Mutations at the interface between a minibinder and a Legionellales transcriptional regulator

The starting design was a helical minibinder of 84 residues that sat with its first and fifth helices against its target, a transcriptional regulator from Legionellales. All structures and binding effects described here were predicted by computation, and none was measured.

The target sequence, which may be one domain of the protein: MNSKVFSQRFNRELATLGFPEDLTEKTKAVSKVFGVTRHLANAMIFGHVLPDKEQLDKIAEILEVCPQWLSGATDRKKAYSGRETADSV

The starting binder sequence: SRRRYRILLEAAVGGGISLDEIRDAIAREMAKGGVSPEEVERFRRAAEGADSRQLLRVMVRLRSPRAAKAATRAMINLIAASRN

Predicted complex (target, then binder):
């Protein structure tokens, strides 16, 4: 299920960026950084939800990963292609 | 990238963290991460007394991947530790 793939990739990227490992602190940080409720942050961390397209695109832009990869739609991890356009994708 | 930095900076300031605290945390994380003392000092001088817009411009100009990573990590740490 894509919500589990999203969670695995999301948590790996969070760890790379240095988010806290303590689950309470991690949920709070995710909520603050991505501008989502603590409920949604928790659901994303535990693999219970795939964020909608708008949220997914915003999250992927902040993580600087391909949103299709982040959501599990593809297994190929591509260079960042968000609105910042540094890679011109 | 600029958008990532802007989102993190706004979140940190919204959590009551001063711009001076953010600058200092970034510089400390850069030094800890092995960024050259020259690049750390250049960042500190460029960001001295900066408002949020100027600090954002300085962060966007960070050339080294290690410095960019340090800036992101420092802001995340401050946000996570913030009262809100």
């Amino acid at each position: 299920m894509n919500s589990k793939v999203f969670s695995q990739r999301f948590n790996r990227e969070l760890a790379t960026l240095g988010f806290p490992e303590d689950l309470t602190e991690k949920t709070k940080a995710v909520s603050k950084v991505f501008g989502v409720t603590r409920h949604l942050a928790n659901a994303m961390i535990f693999g219970h939800v795939l964020p909608d397209k708008e949220q997914l695109d915003k999250i992927a832009e902040i993580l600087e990963v391909c949103p299709q990869w982040l959501s599990g739609a593809t297994d190929r991890k591509k260079a960042y292609s968000g609105r910042e356009t540094a890679d011109s994708v | 990238s600029r958008r990532r930095y802007r989102i993190l900076l706004e979140a940190a300031v919204g959590g009551g963290i001063s711009l001076d605290e953010i600058r200092d945390a970034i510089a400390r994380e850069m030094a800890k991460g092995g960024v050259s003392p020259e690049e750390v000092e250049r960042f500190r001088r460029a960001a001295e007394g900066a408002d949020s817009r100027q600090l954002l411009r300085v962060m966007v100009r960070l050339r080294s991947p290690r410095a960019a990573k340090a800036a992101t990590r420092a802001m995340i740490n401050l946000i996570a530790a913030s009262r809100n």

At the binder's N-terminal end, Ser1 hydrogen bonded to target Glu64, while Arg3 and Arg4 formed salt bridges with target Glu61 and Glu64, respectively. Further along helix 1, Ile7 rested against target Ile62 and Leu8 against target Val33. From helix 5, Arg73 lay on target Gly18, Ile76 on target Leu17 and Phe19, Ile79 on target Lys32 and Val33, and Ala80 on target Pro20. The binder's C-terminal backbone hydrogen bonded to target Lys32. Each variant was made from, and compared with, the best design so far, called the template. Mutations always refer to the binder.

Arg3His + Arg4Asn, in helix 1, was predicted to bind more weakly than the starting design. His3 only grazed target Glu61, and Asn4 still touched target Ile62 but no longer bonded to its backbone. The arginines' salt bridges were gone, the binder shifted, and its Ser1 lost a hydrogen bond to target Glu64. Shorter, largely neutral side chains probably suited this acidic patch less well, though the mutations were not tested separately.

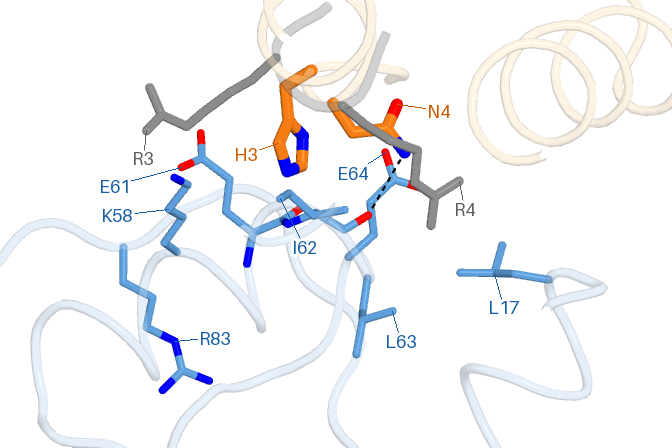
Arg3His + Arg4Asn near target Glu61, Ile62 and Glu64, with old side chains in gray, new ones in orange and target residues in blue. Throughout, dashed lines are the polar contacts of just the one model drawn; some don't hold up in repeat predictions, and the text doesn't count them.

With Ala11Gln + Ala81Glu, the modelled interface improved. In helix 1, Ala11 had only brushed target Lys32, whereas the longer Gln11 lay against target Val33 and hydrogen bonded to its backbone. Position 81, in helix 5, had no lasting target contact before or after. The binder also shifted, bringing its Arg4 and Thr72 against target Leu17 and its Ile7 against target Glu61. The glutamine offered the more visible explanation, but either mutation could have contributed. This variant became the template.

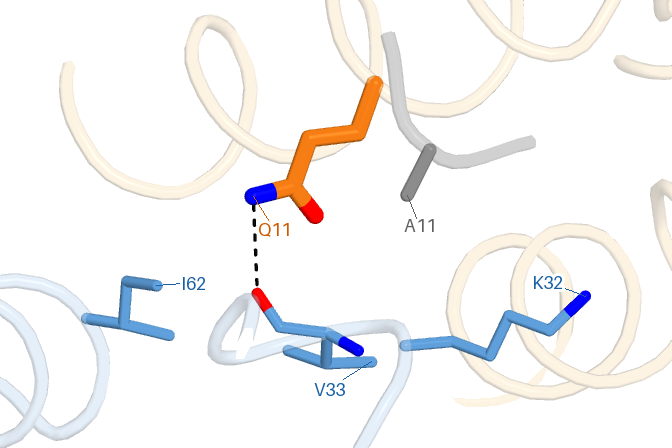
Ala11Gln beside target Lys32, Val33 and Ile62.

The predicted effect of Glu81Arg was negative. Unlike the glutamate, the arginine came just within reach of target Lys32. Binder Ala80 gained a backbone hydrogen bond to that lysine, but binder Arg4 and Thr72 left target Leu17. Reversing the charge near a lysine may have been unfavorable, although so faint a contact explained little.

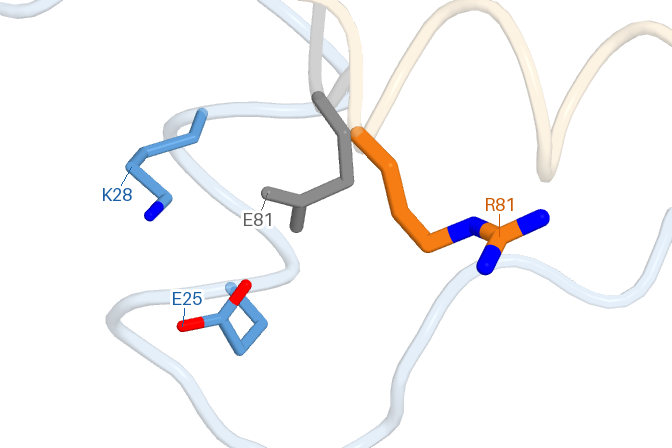
Glu81Arg with target Glu25 and Lys28.

Arg3Ser made a poorer predicted binder. Serine still hydrogen bonded to target Glu61, but the arginine's salt bridge and packing were lost. A small neutral donor was apparently an incomplete substitute for a long, positively charged side chain.

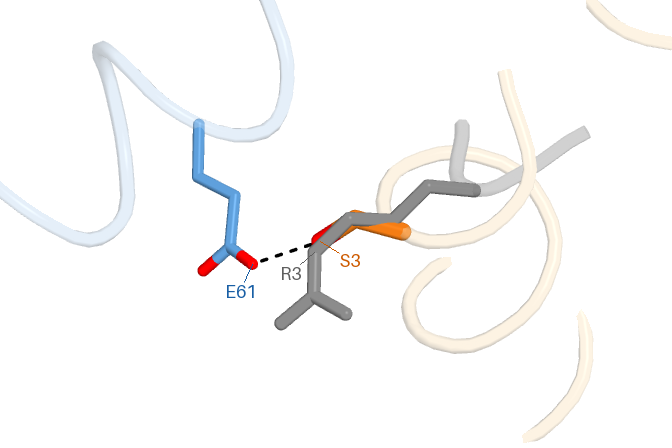
Arg3Ser opposite target Glu61.

Val60Lys, in helix 4, left predicted binding about the same. Valine had been in marginal contact with target Asp87, and lysine found no steady partner despite its complementary charge. The position seemed peripheral, and the template kept its valine.

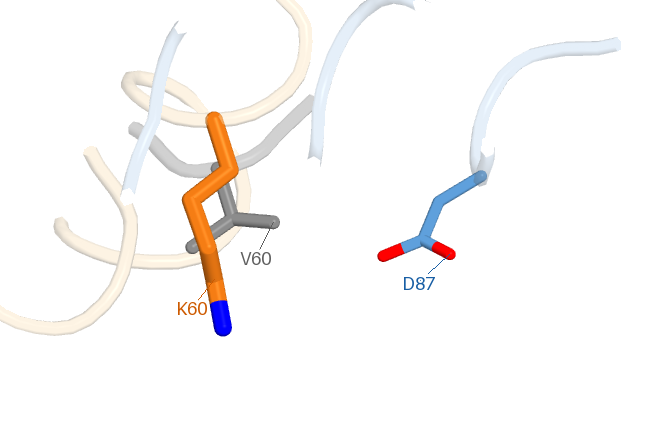
Val60Lys with target Asp87.

Arg73Gln, in helix 5, was predicted to diminish binding. Glutamine lay against target Gly18 as arginine had, while neighboring binder Thr72 lost its contact with target Leu17. That loss may have mattered, but the contacts at position 73 itself did not explain the result.

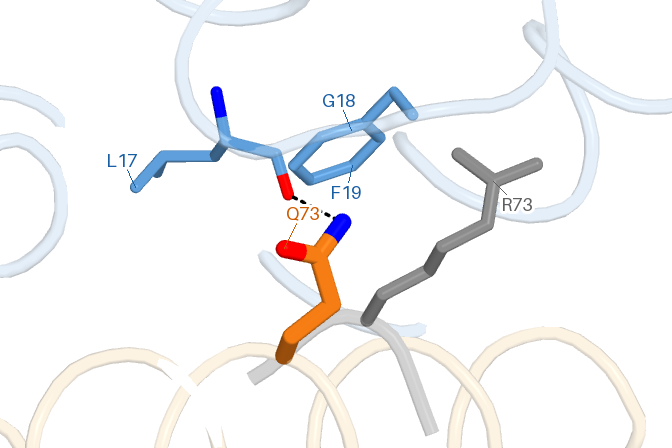
Arg73Gln beside target Leu17, Gly18 and Phe19.

With Ile79Trp, also in helix 5, the modelled interface deteriorated sharply. Both side chains rested on target Lys32 and Val33, so the contact partners gave no explanation. The broad, rigid indole may have fitted that surface less well than the compact isoleucine, since equally nonpolar contacts can differ greatly in shape.

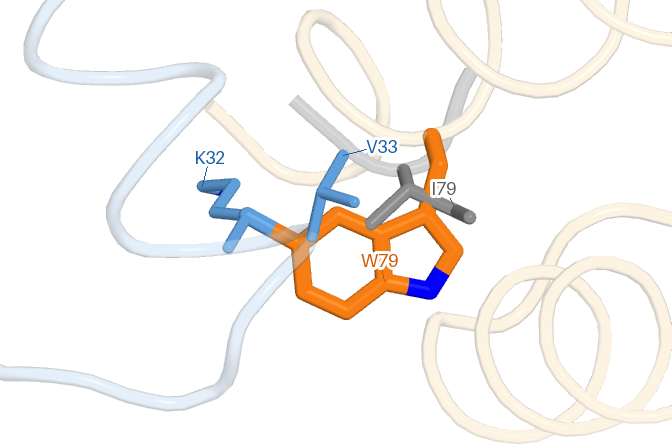
Ile79Trp against target Lys32 and Val33.

Ser82Gln, in the C-terminal loop, had an essentially neutral predicted effect. Either residue hydrogen bonded to target Lys32 through its own backbone, which probably made the side chain less important. Binder Ser1 lost its backbone hydrogen bond to target Glu64 at no evident cost. The mutation was not carried forward.

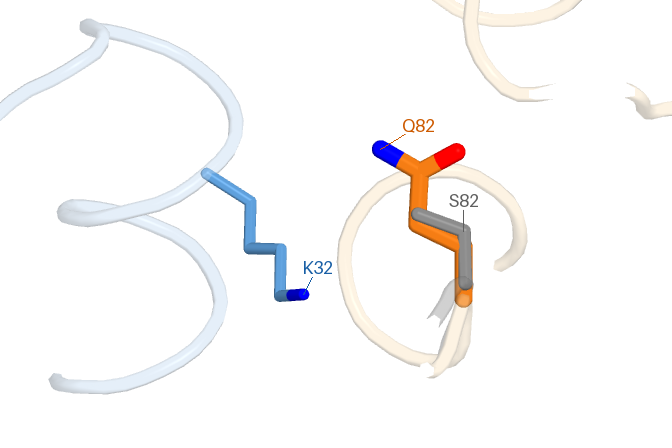
Ser82Gln near target Lys32.

Ser1Thr + Arg4Met was predicted to bind far more weakly. Thr1 kept a hydrogen bond to target Glu64 but lost the serine's backbone bond to it and the contact with target Thr85. Met4 lay against target Leu17 and Ile62, yet could not reproduce the arginine's salt bridge to target Glu64 or its hydrogen bonds to the backbone of target Ile62 and Leu63. Binder Ile7 also left target Glu61, and binder Thr72 traded packing on target Leu17 for a bond to its backbone. Losing the arginine's polar network was a plausible cause, though the threonine may have shared the blame.

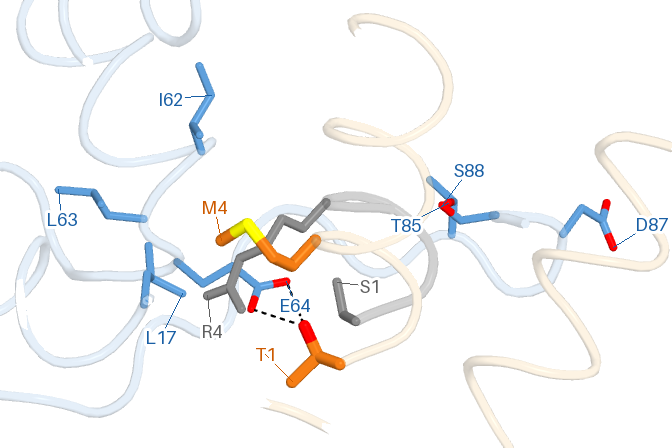
Ser1Thr + Arg4Met with target Leu17, Ile62, Leu63, Glu64 and Thr85.

Arg3Glu had a strongly negative predicted effect. The salt bridge to target Glu61 gave way to negative charges in close approach. The binder shifted, its Arg4 and Thr72 came away from target Leu17, and its Gln11 lost the hydrogen bond to target Val33. Together with Arg3Ser, this suggested that removing the attraction was costly and that replacing it with repulsion was costlier still.

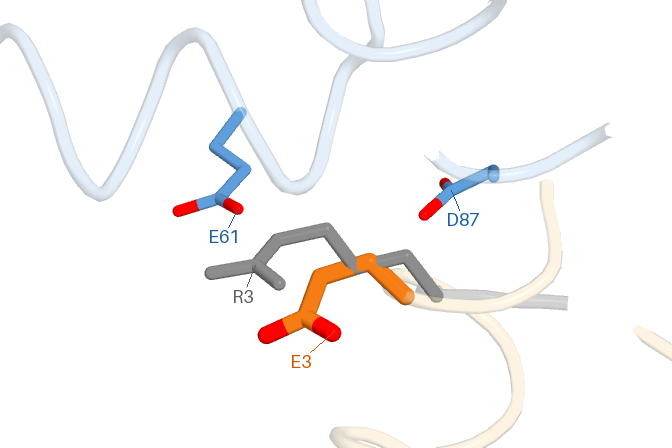
Arg3Glu with target Glu61 and Asp87.

Ile76His gave a much poorer predicted binder. In helix 5, the isoleucine had covered the hydrophobic target residues Leu17 and Phe19. The variant could not be placed reliably on the target, so its contacts were unknown, but a polar ring was probably a poor match for that patch.

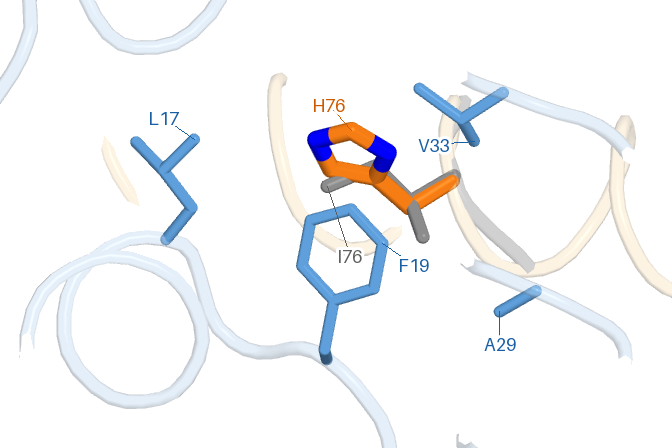
Ile76His laid onto the template's pose, with target Leu17, Phe19, Ala29 and Val33.

Ile76Trp was predicted to diminish binding greatly. Tryptophan left target Leu17, spread across target Gly18, Phe19, Pro20, Ala29 and Val33, and hydrogen bonded to the backbone of that glycine. The binder moved, so that its Ser1 lost hold of target Glu64 and its Arg3 gave up packing on target Glu61 while forming salt bridges with target Glu13 and Glu64. The bulky ring seemed to displace the binder, and touching more of the target did not compensate.

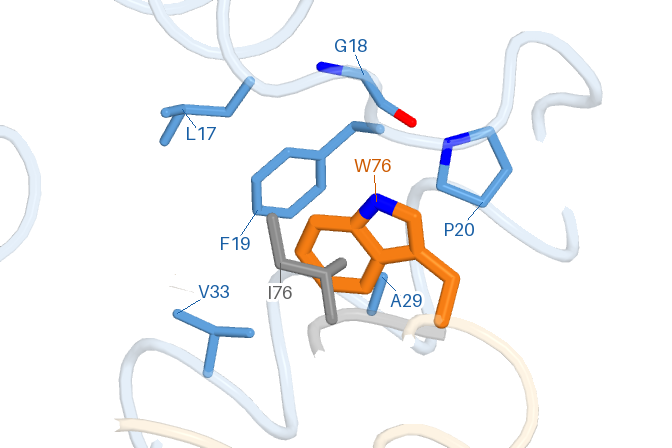
Ile76Trp among target Leu17, Gly18, Phe19, Pro20, Ala29 and Val33.

Thr72Trp, a turn earlier in helix 5, made the modelled interface deteriorate severely. Threonine had sat against target Leu17, and with tryptophan no dependable binding arrangement emerged. There was probably too little room for so large a side chain.

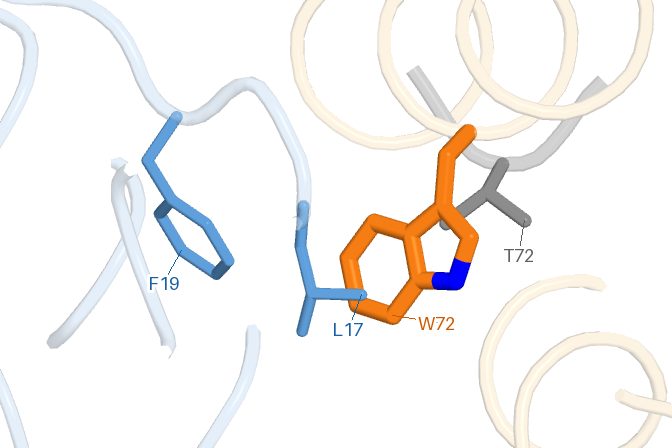
Thr72Trp with target Leu17 and Phe19.

Pro65Ala was predicted to bind much more weakly. The proline, early in helix 5, had touched Val89 at the target's C terminus, whereas the variant's position on the target was uncertain. Proline restricts the backbone and may have helped set the geometry of this helix, but the contacts alone did not account for so large an effect.

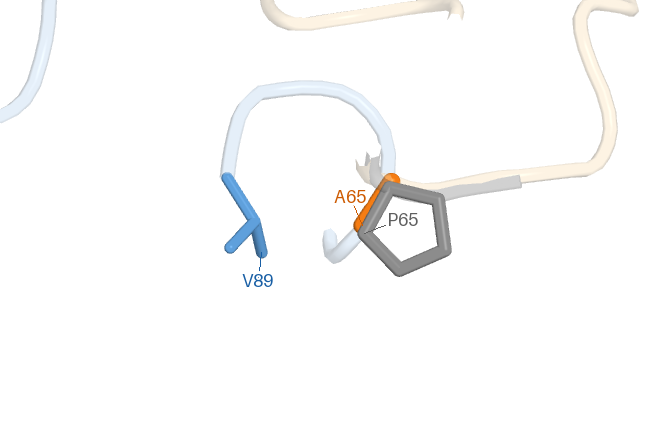
Pro65Ala laid onto the template's pose, with target Val89.

For Gln11Glu, the predicted effect was strongly negative. The packing on target Val33 and the hydrogen bond to its backbone both disappeared, leaving only a glancing contact with target Lys32. Glutamate resembles glutamine in shape, but its carboxylate cannot donate a hydrogen bond to a backbone carbonyl. The amide was therefore likely to be important here.

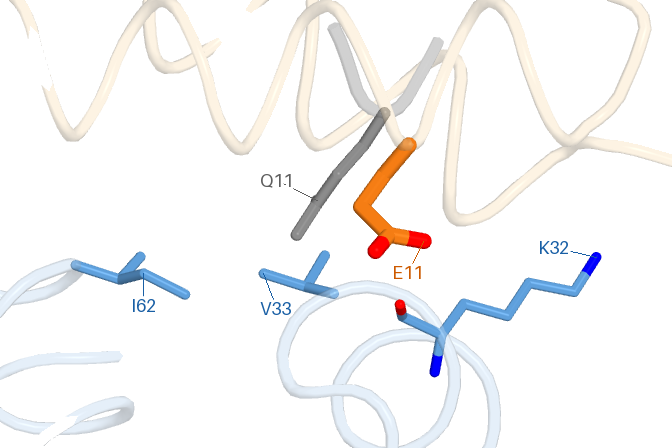
Gln11Glu beside target Lys32, Val33 and Ile62.

Ser1Tyr + Ile76Phe was a far poorer predicted binder. Serine had bonded to target Glu64 and isoleucine had rested on target Leu17 and Phe19, but the variant yielded no trustworthy pose for comparison. The result agreed with those for other rings at position 76, although the tyrosine's share could not be separated.

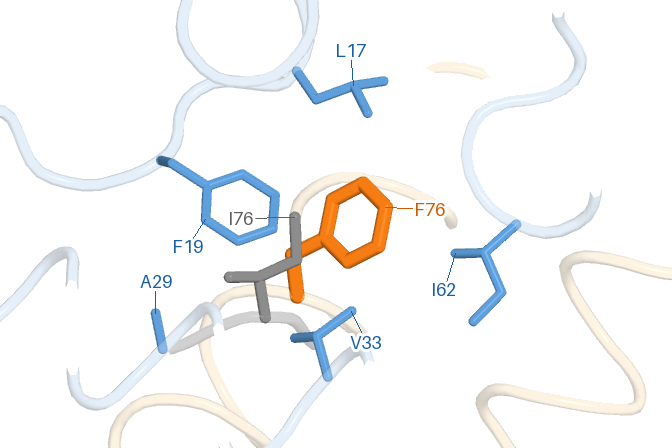
Ile76Phe with target Leu17, Phe19, Ala29, Val33 and Ile62.

Gly15Arg, in helix 1, was predicted to boost binding. Glycine had made no steady contact, whereas arginine lay along target Lys32 and hydrogen bonded to its backbone, gains that apparently outweighed the closeness of like charges. Elsewhere, the backbones of binder Arg4 and Ala80 gained hydrogen bonds to target Glu64 and Lys32, respectively. Binder Thr72 exchanged packing on target Leu17 for a bond to its backbone, and binder Ser1 lost its backbone bond to target Glu64. This variant became the template.

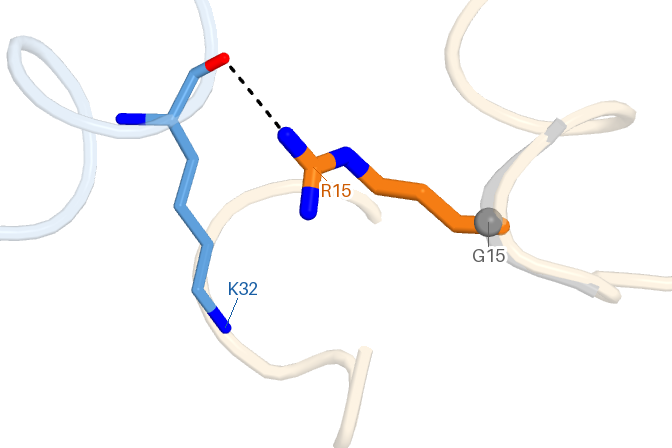
Gly15Arg alongside target Lys32.

Arg73Ala was predicted to bind more tightly than this new template. Here the arginine had both touched target Gly18 and hydrogen bonded to its backbone. Alanine lost that bond but stayed against the glycine, and its main chain hydrogen bonded to that of target Leu17. A very small side chain may have let the backbones approach more closely, an advantage that the longer glutamine would not have offered, although Arg73Gln was made in an earlier template. The alanine was kept.

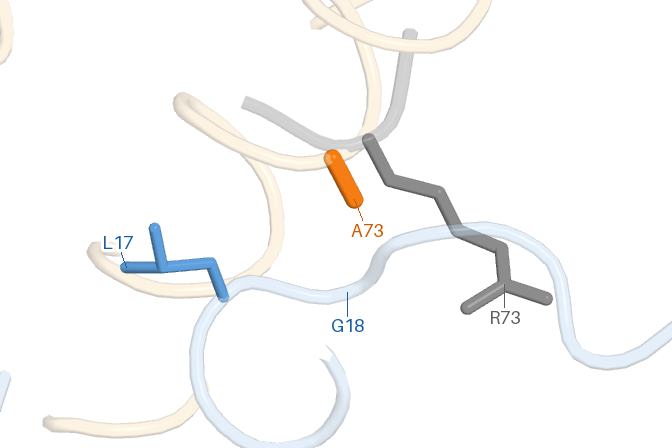
Arg73Ala beside target Leu17 and Gly18.

The best design overall thus carried Ala11Gln + Gly15Arg + Arg73Ala + Ala81Glu. It was a far better predicted binder than the starting design, and its interface was modelled with confidence.

Its sequence: SRRRYRILLEQAVGRGISLDEIRDAIAREMAKGGVSPEEVERFRRAAEGADSRQLLRVMVRLRSPRAAKAATAAMINLIAESRN

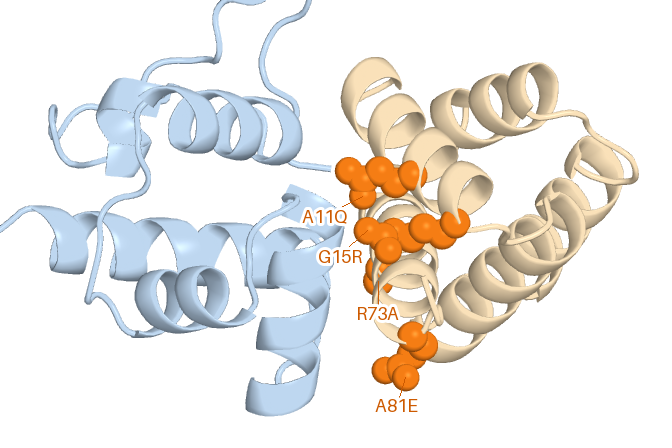
The whole final complex, with the target in pale blue, the binder in pale orange and the side chains that differ from the start as orange spheres.

Taken together, the predictions favored arginines at binder positions 3 and 4, facing target Glu61 and Glu64. The evidence was clearest for position 3, since position 4 was only changed in pairs. Further along helix 1, they favored side chains able to donate hydrogen bonds to the target backbone, with Gln11 reaching target Val33 and Arg15 reaching target Lys32. On helix 5 they favored compact residues: Thr72 and Ala73 by target Leu17 and Gly18, and the aliphatic Ile76 and Ile79 over the surface formed by target Leu17, Phe19, Lys32 and Val33. They also preferred proline to alanine at binder position 65 and glutamate to arginine at 81, for less evident reasons, while positions 60 and 82 tolerated the substitutions tried. The changes that the predictions argued against most strongly were glutamate at binder position 3 or 11, loss of Pro65, and aromatic rings at positions 72, 76 and 79.